Reading a nanobody interface with a TetR family regulator

The starting design is a nanobody (VHH) modelled against a TetR family transcriptional regulator from Alphaproteobacteria. It sits across a target helix and the loop that follows, using all three CDRs and part of its framework.

Target sequence: MSETLQVPGLPPGLTPARRTQAERSDESGRRLLDATAKVVAEGGVSAATFEAIGRSAGYSRGLATQKFGSKDGLIEALIADLQERQAQMLVLHHIDDRPGLEAVLAYVDLYLSHLREEQATRAYFMLLAGAVADASPLRAAFARTHEAVKARLAELVMRGQAEGGIRREIDPQSAALMVGGLLLGLSVQWLVDPDIDLDAIRRTSLDTLRLAFAPGPATEHA

Starting nanobody: EVQLLESGGGEVQPGGSLRLSCAASGFTLSSYFGSWYRQAPGKQREWVSTINTEGHPYYAESVKGRFTISRDNAKNTLYLQMSSLRAEDTAVYYCAAFRYDRTLGKPTDYWGQGTLVTVKP

Structure prediction before any mutation:
Amino acid sequence: MSETLQVPGLPPGLTPARRTQAERSDESGRRLLDATAKVVAEGGVSAATFEAIGRSAGYSRGLATQKFGSKDGLIEALIADLQERQAQMLVLHHIDDRPGLEAVLAYVDLYLSHLREEQATRAYFMLLAGAVADASPLRAAFARTHEAVKARLAELVMRGQAEGGIRREIDPQSAALMVGGLLLGLSVQWLVDPDIDLDAIRRTSLDTLRLAFAPGPATEHA
Amino acid sequence: EVQLLESGGGEVQPGGSLRLSCAASGFTLSSYFGSWYRQAPGKQREWVSTINTEGHPYYAESVKGRFTISRDNAKNTLYLQMSSLRAEDTAVYYCAAFRYDRTLGKPTDYWGQGTLVTVKP
Repeated sequence: MSETLQVPGLPPGLTPARRTQAERSDESGRRLLDATAKVVAEGGVSAATFEAIGRSAGYSRGLATQKFGSKDGLIEALIADLQERQAQMLVLHHIDDRPGLEAVLAYVDLYLSHLREEQATRAYFMLLAGAVADASPLRAAFARTHEAVKARLAELVMRGQAEGGIRREIDPQSAALMVGGLLLGLSVQWLVDPDIDLDAIRRTSLDTLRLAFAPGPATEHA
Repeated sequence: EVQLLESGGGEVQPGGSLRLSCAASGFTLSSYFGSWYRQAPGKQREWVSTINTEGHPYYAESVKGRFTISRDNAKNTLYLQMSSLRAEDTAVYYCAAFRYDRTLGKPTDYWGQGTLVTVKP
């Protein structure tokens, strides 16, 4: 898929007249992933058993096992699903159509603007904390997700550097990690203390990143 | 010695087309972001298009849909296909290759000498 082209929208014609077996299977998988996010967000990682998840989704424990193999398999699928949702949101908001600096800022803005509305975000960070604390095999799934986000942000930074909108002195990989770290840190801060003024933090973050990334005056000293 | 050498500039009528080439020597072009910039008389140099190391192209808004950047790795050459040319496209066009060199801790940029494109009224 070319990155210069918008990802096509969802196929038209999801008609309710009759569903295929593949469509029914996709629906049950979707509902199980949503239930997993809900169970984790409400009761923590320890509450996320196949029995609880099946009950929450309206399916048997056996169906969850059949579709995902194991609890770790289901949670890995959830982590991948959350990243795919974010990728789709970036397409819908035309992030790749913007100049590189504006694309980085829009990425941050979009992330922080949706933070308080996302049950899945709460589930994600509860799972991440558990994986870090317990040396979980799930660390690899989180590492893959974080690497994908870093690669995307680094590409936006490099595009901004080519355009002249972002300073060439910045290492794109380090900048991507810094931005990703900022977003993860702010997410944790908000989850711990929901009284934080997210609008003020969003504005400060965008202003700070713009100042840090924009080229300075002519720098013959660089 | 590292060199980028542009060719293919010239005069063209409005609505016409030109293809610019940029031959790289002394380094592997595909390890760098390949870019085209242009500078009209009395104006600052402006970015036109970039192709990244994975082959994904990006364009300035003013040239989207009219210009196509590409790279031939076997020939170590960057191209810019320009179509539907307008008077405001008149400029010296520069090929560039850049990347951040993590070993040196700084950017590395190579630039060509430029090739003139004139779109006649």

Numbering runs sequentially along each chain, not by an antibody scheme. The binder's F33 rests on target M158, while its Y37, W47, T50 and F98 gather around target A162. Its N52 and Y58 hydrogen-bond to target E155. In CDR3, Y100 lies along target I170, D171 and P172, R102 pairs with target D171, and P107 and D109 meet target R168.

All structures and effects on binding here are computed, not measured. Each round mutates the running best, which changes only when a variant outranks it.

Round 1. If F98→M/R99→L is made in CDR3, does binding suffer?

Result: No, predicted binding improves, and this becomes the running best. F98 touches target Q161, A162 and R168, whereas the slimmer methionine keeps only A162. R99 has no steady partner, and leucine just grazes target R168. These contacts do not explain the gain, and this round cannot separate the two mutations.

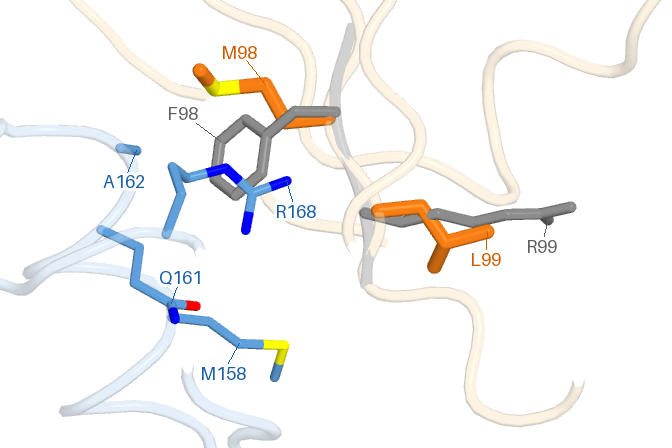
F98→M/R99→L near target Q161, A162 and R168, with old side chains gray, new ones orange and target residues blue. These views use one predicted model apiece and draw its polar contacts as dashes; the text counts only contacts that most of the models share.

Round 2. Is Y58→R in CDR2 worth making?

Result: Probably, yes. A gain in binding is predicted, and the mutation is carried forward. Tyrosine's hydrogen bond to target E155 gives way to a salt bridge with target E163 and hydrogen bonds to the backbone of target D97 and R98. Arginine's reach and multiple hydrogen-bond donors seem to outweigh the like charge of nearby target R159.

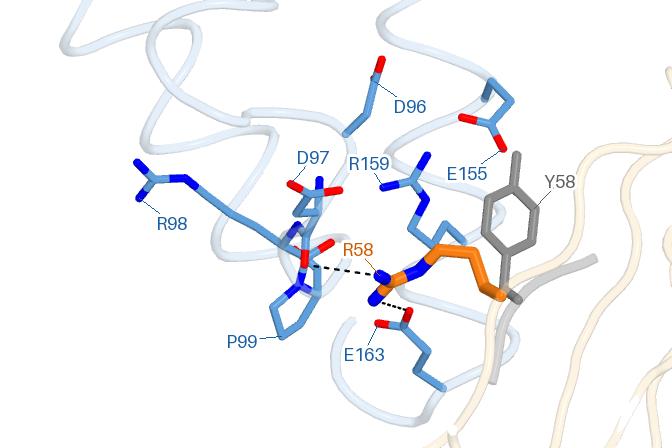
Y58→R among target D97, R98, E155, R159 and E163.

Round 3. Does F33→S in CDR1 make a stronger or weaker binder?

Result: Weaker, by prediction. The ring lies against target E155 and M158, while serine makes no lasting contact. The binder also loses R58's hydrogen bond to target D97 and M98's contact with target A162, so bulk here may steady the wider interface.

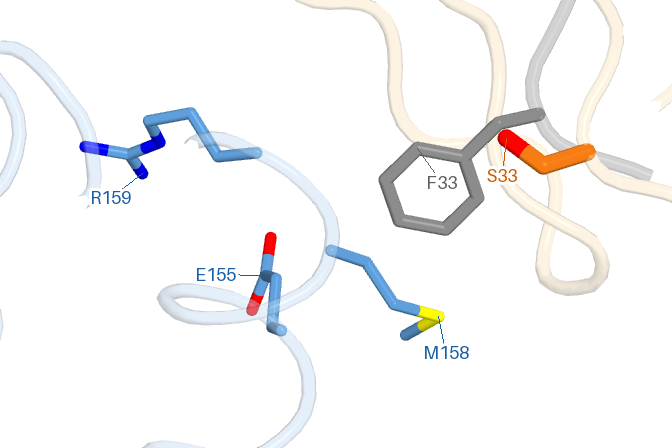
F33→S beside target E155, M158 and R159.

Round 4. Does binding suffer with R102→N/D109→W in CDR3?

Result: Yes, it is predicted to suffer badly. Neither replacement can keep the salt bridges to target D171 and R168, and the binder finds no reliable placement. Lost charge pairing is a plausible cause, though tryptophan's bulk could contribute.

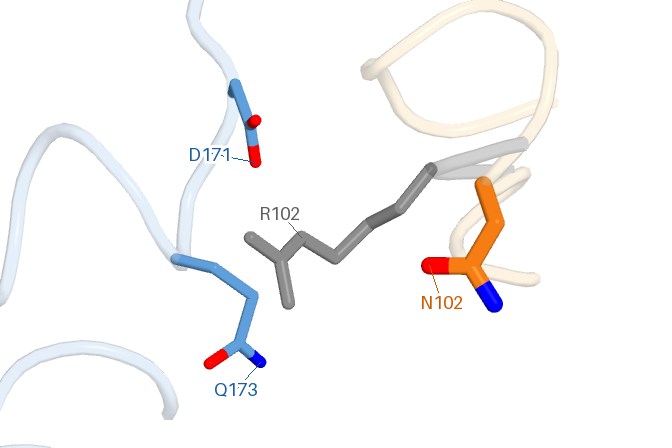
R102→N beside target D171 and Q173.

Round 5. Is Y100→F in CDR3 worth a try?

Result: Probably not, as predicted binding falls sharply. Phenylalanine covers target I170, D171 and P172 just as tyrosine does, so the contacts leave the drop unexplained. The missing hydroxyl, the only chemical difference, apparently matters.

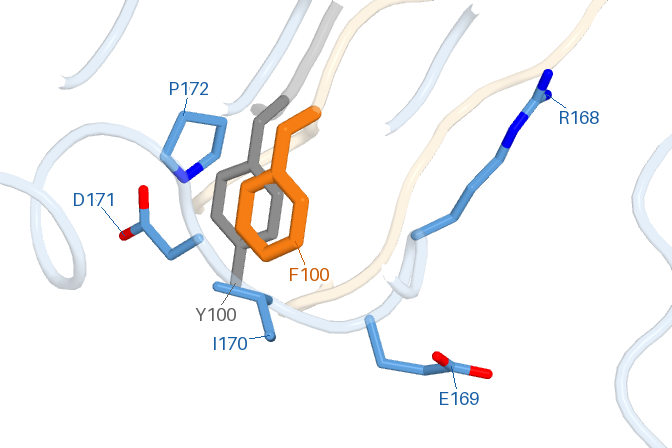
Y100→F against target I170, D171 and P172.

Round 6. Would you call the binder stronger or weaker after Y100→K?

Result: Much weaker in the prediction, with no dependable pose. A flexible, charged chain is probably a poor substitute for tyrosine's flat ring along the target loop, even with acidic target D171 close by.

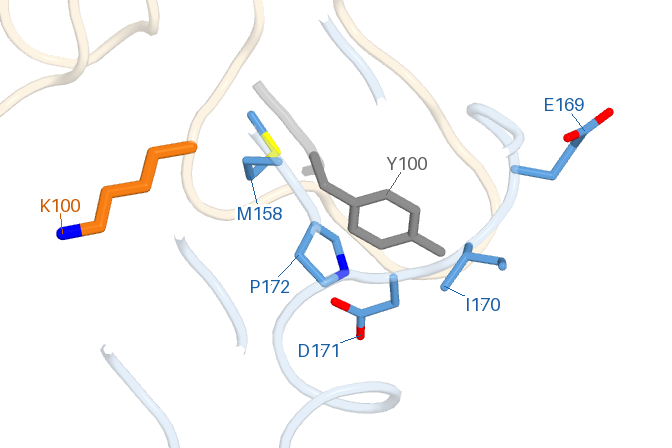
Y100→K laid onto the earlier design's pose, near target I170, D171 and P172.

Round 7. If D109→N is made, does binding suffer?

Result: Yes, a large loss is predicted, and the binder's placement becomes uncertain. Asparagine is about the size of aspartate but is neutral, which suggests that the charge pairing with target R168 is what counts here.

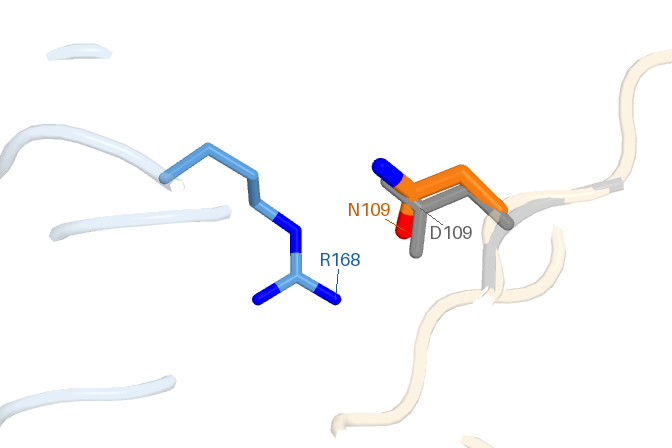
D109→N laid onto the earlier design's pose, beside target R168.

Round 8. Is Y100→H/R102→T worthwhile?

Result: Probably not, since binding is expected to drop steeply. The pair alters the ring lying on the target loop and removes the salt bridge to target D171. No trustworthy pose emerges, and each mutation's share of the loss is unclear.

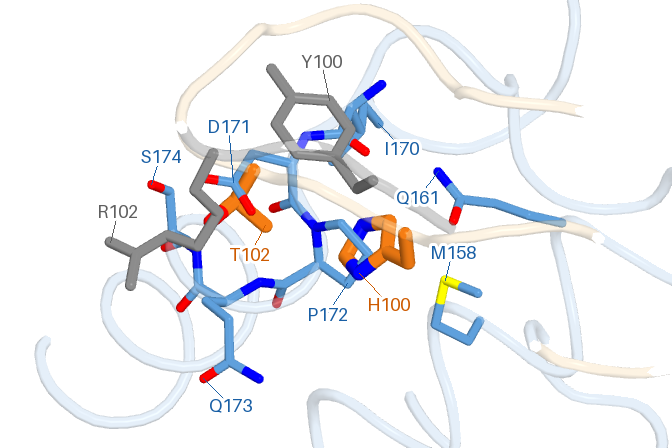
Y100→H/R102→T overlaid on the earlier design's pose, near target I170, D171, P172 and Q173.

Round 9. Does R58→Y/M98→F strengthen or weaken the binder?

Result: It greatly weakens predicted binding and leaves no settled pose. Both positions revert, so L99 is the only remaining difference from the start. Giving up arginine's bonds to target D97, R98 and E163 probably contributes, but the change at binder position 98 may too.

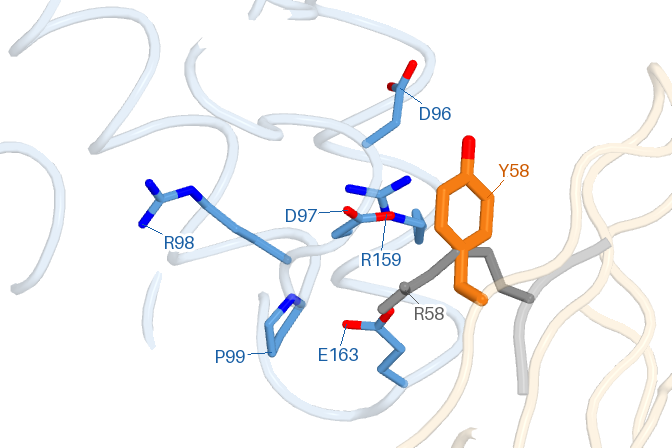
R58→Y near target D97, R98, R159 and E163.

Round 10. Would L99→V/Y100→Q hurt binding?

Result: Yes, severely in the prediction, and the binder cannot be placed reliably. In the running best, L99 hydrogen-bonds to target R168 through its backbone, which valine could also do. Losing tyrosine's packing on the target loop is thus the likelier cause, although the pair does not isolate it.

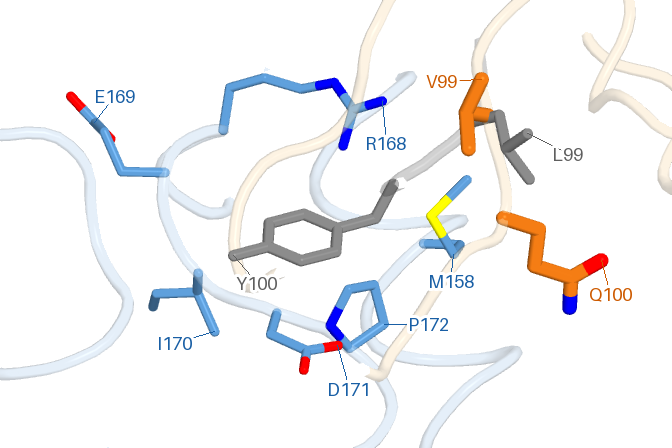
L99→V/Y100→Q overlaid on the earlier design's pose, near target R168, I170, D171 and P172.

Round 11. Is Y100→R worth making?

Result: Probably not, as a large fall in binding is predicted. Arginine could in principle pair with target D171, yet no convincing pose forms. As with lysine, positive charge seems unable to replace tyrosine's fit.

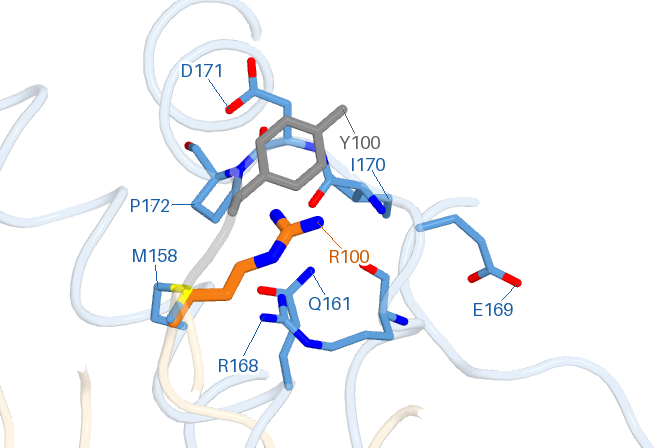
Y100→R laid onto the earlier design's pose, near target I170, D171 and P172.

Round 12. Is the binder stronger or weaker with R58→F/P107→V?

Result: Weaker as modelled, and it sits differently. F58 lies against target H93 and R98, without arginine's hydrogen bonds or salt bridge. V107 meets target L92, whereas proline touches target R168. The new packing apparently does not repay what the pair gives up.

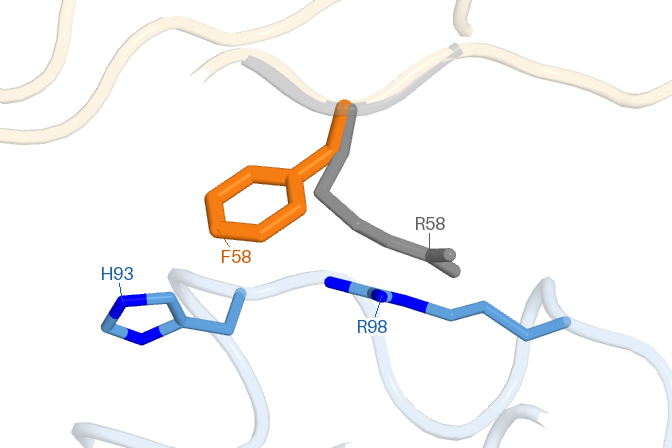
R58→F beside target H93 and R98, with the old binder laid onto the new pose.

Round 13. If F33→L/D109→Y is made, does binding suffer?

Result: Yes, heavily by prediction, with no credible pose. The binder loses both the ring on target E155 and M158 and the salt bridge to target R168. Rounds 3 and 7 suggest that either loss could hurt.

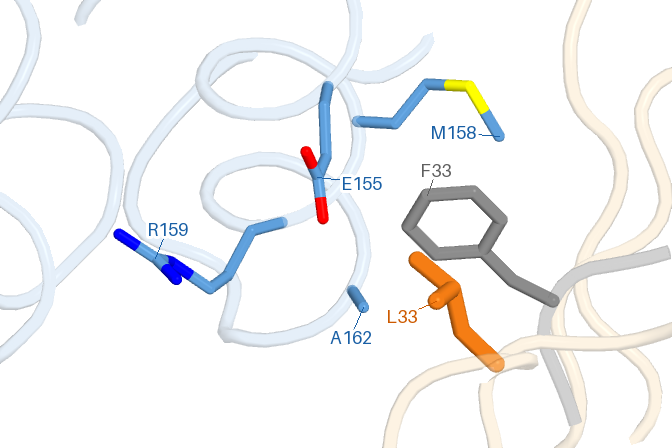
F33→L near target E155, M158, R159 and A162.

Round 14. Is L99→R worth a try?

Result: Probably, yes. Predicted binding rises with the starting residue restored, and this becomes the running best. Arginine only brushes target M158, and the backbone hydrogen bond to target R168 goes, so the benefit may be indirect. The binder's Y37 gains a hydrogen bond to target R168, its R58 reaches target P99, and its M98 meets target M158. In exchange, Y100 leaves target I170, and R102 loses its salt bridge to target D171 and its contact with target Q173.

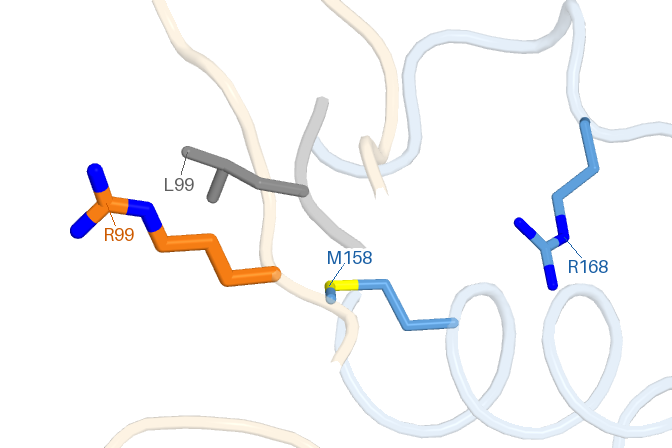
L99→R near target M158 and R168.

Round 15. Does P107→F in CDR3 give a stronger or weaker binder?

Result: Far weaker, the prediction says. Proline now rests on target Q161 and P172. Phenylalanine keeps Q161 but trades P172 for target R168, and the binder's Y100 loses touch with target M158. Proline's compact, rigid ring may help hold CDR3 in shape.

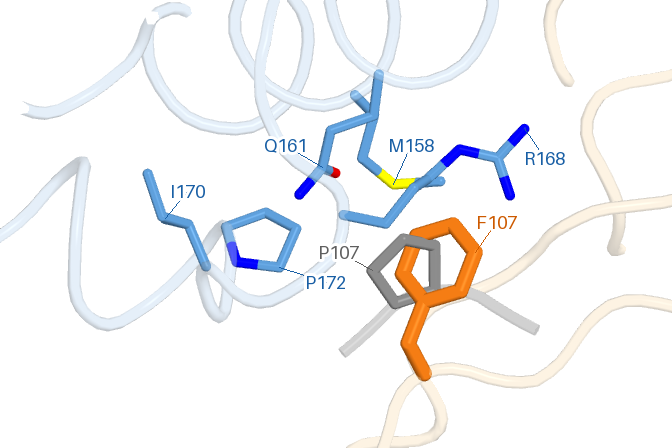
P107→F among target Q161, R168 and P172.

Round 16. With the binder's R99 in place, does Y100→R hurt binding?

Result: Yes, predicted binding again falls a long way, and the pose is unresolved. Tyrosine now touches target M158, D171, P172 and Q173 and hydrogen-bonds to D171, a combination that arginine seems unable to reproduce.

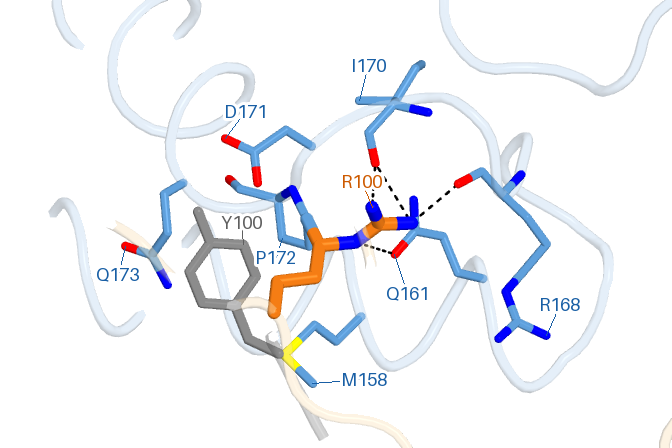
Y100→R near target M158, D171, P172 and Q173.

Round 17. Is Y100→H worthwhile on its own?

Result: Probably not, with a large loss of binding expected. Histidine keeps the hydrogen bond to target D171 and still touches target P172, but misses target M158 and Q173. The binder's T50 gains contact with target A162, while its Y37, R58 and P107 lose links to target R168, P99 and Q161, respectively. The hydrogen bond alone appears insufficient without tyrosine's reach.

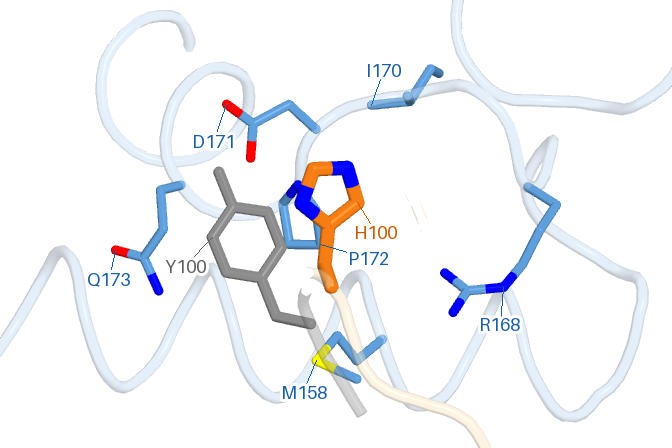
Y100→H near target M158, D171, P172 and Q173.

The best design overall comes from round 14. It differs from the start by Y58→R/F98→M, ranks far above it in predicted binding, and has a confidently modelled interface.

Best design: EVQLLESGGGEVQPGGSLRLSCAASGFTLSSYFGSWYRQAPGKQREWVSTINTEGHPRYAESVKGRFTISRDNAKNTLYLQMSSLRAEDTAVYYCAAMRYDRTLGKPTDYWGQGTLVTVKP

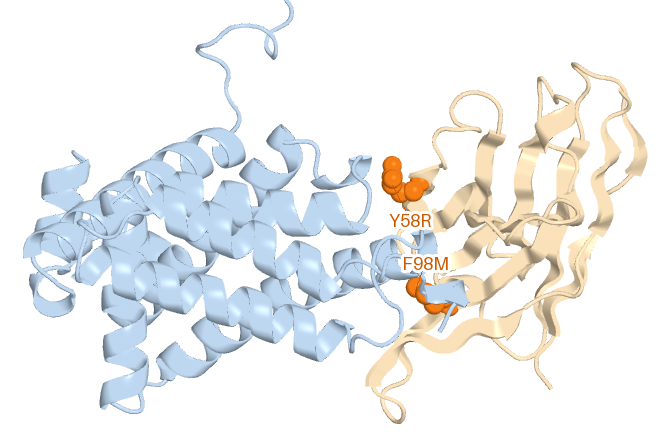
The whole final complex, with the target pale blue, the binder pale orange and the side chains changed by Y58→R/F98→M as orange spheres.

What does this target want from a binder? Along its helix, the predictions favor a bulky ring at binder position 33, over target E155 and M158, and arginine at 58, reaching target E163 and the backbone of target D97 and R98. Flexible methionine at binder position 98 suits the patch around target A162, though it is never introduced alone. The binder's Y37, W47 and N52 add contacts but go untested.

Along the target loop, the predictions favor tyrosine at binder position 100, with both ring and hydroxyl, compact proline at 107, and negatively charged aspartate at 109 facing target R168. They prefer arginine to leucine at binder position 99 despite little direct contact, and leave the role of its R102 uncertain. They argue against shrinking the binder's F33, neutralizing its D109, putting a large ring at 107, or replacing Y100 even with a close relative.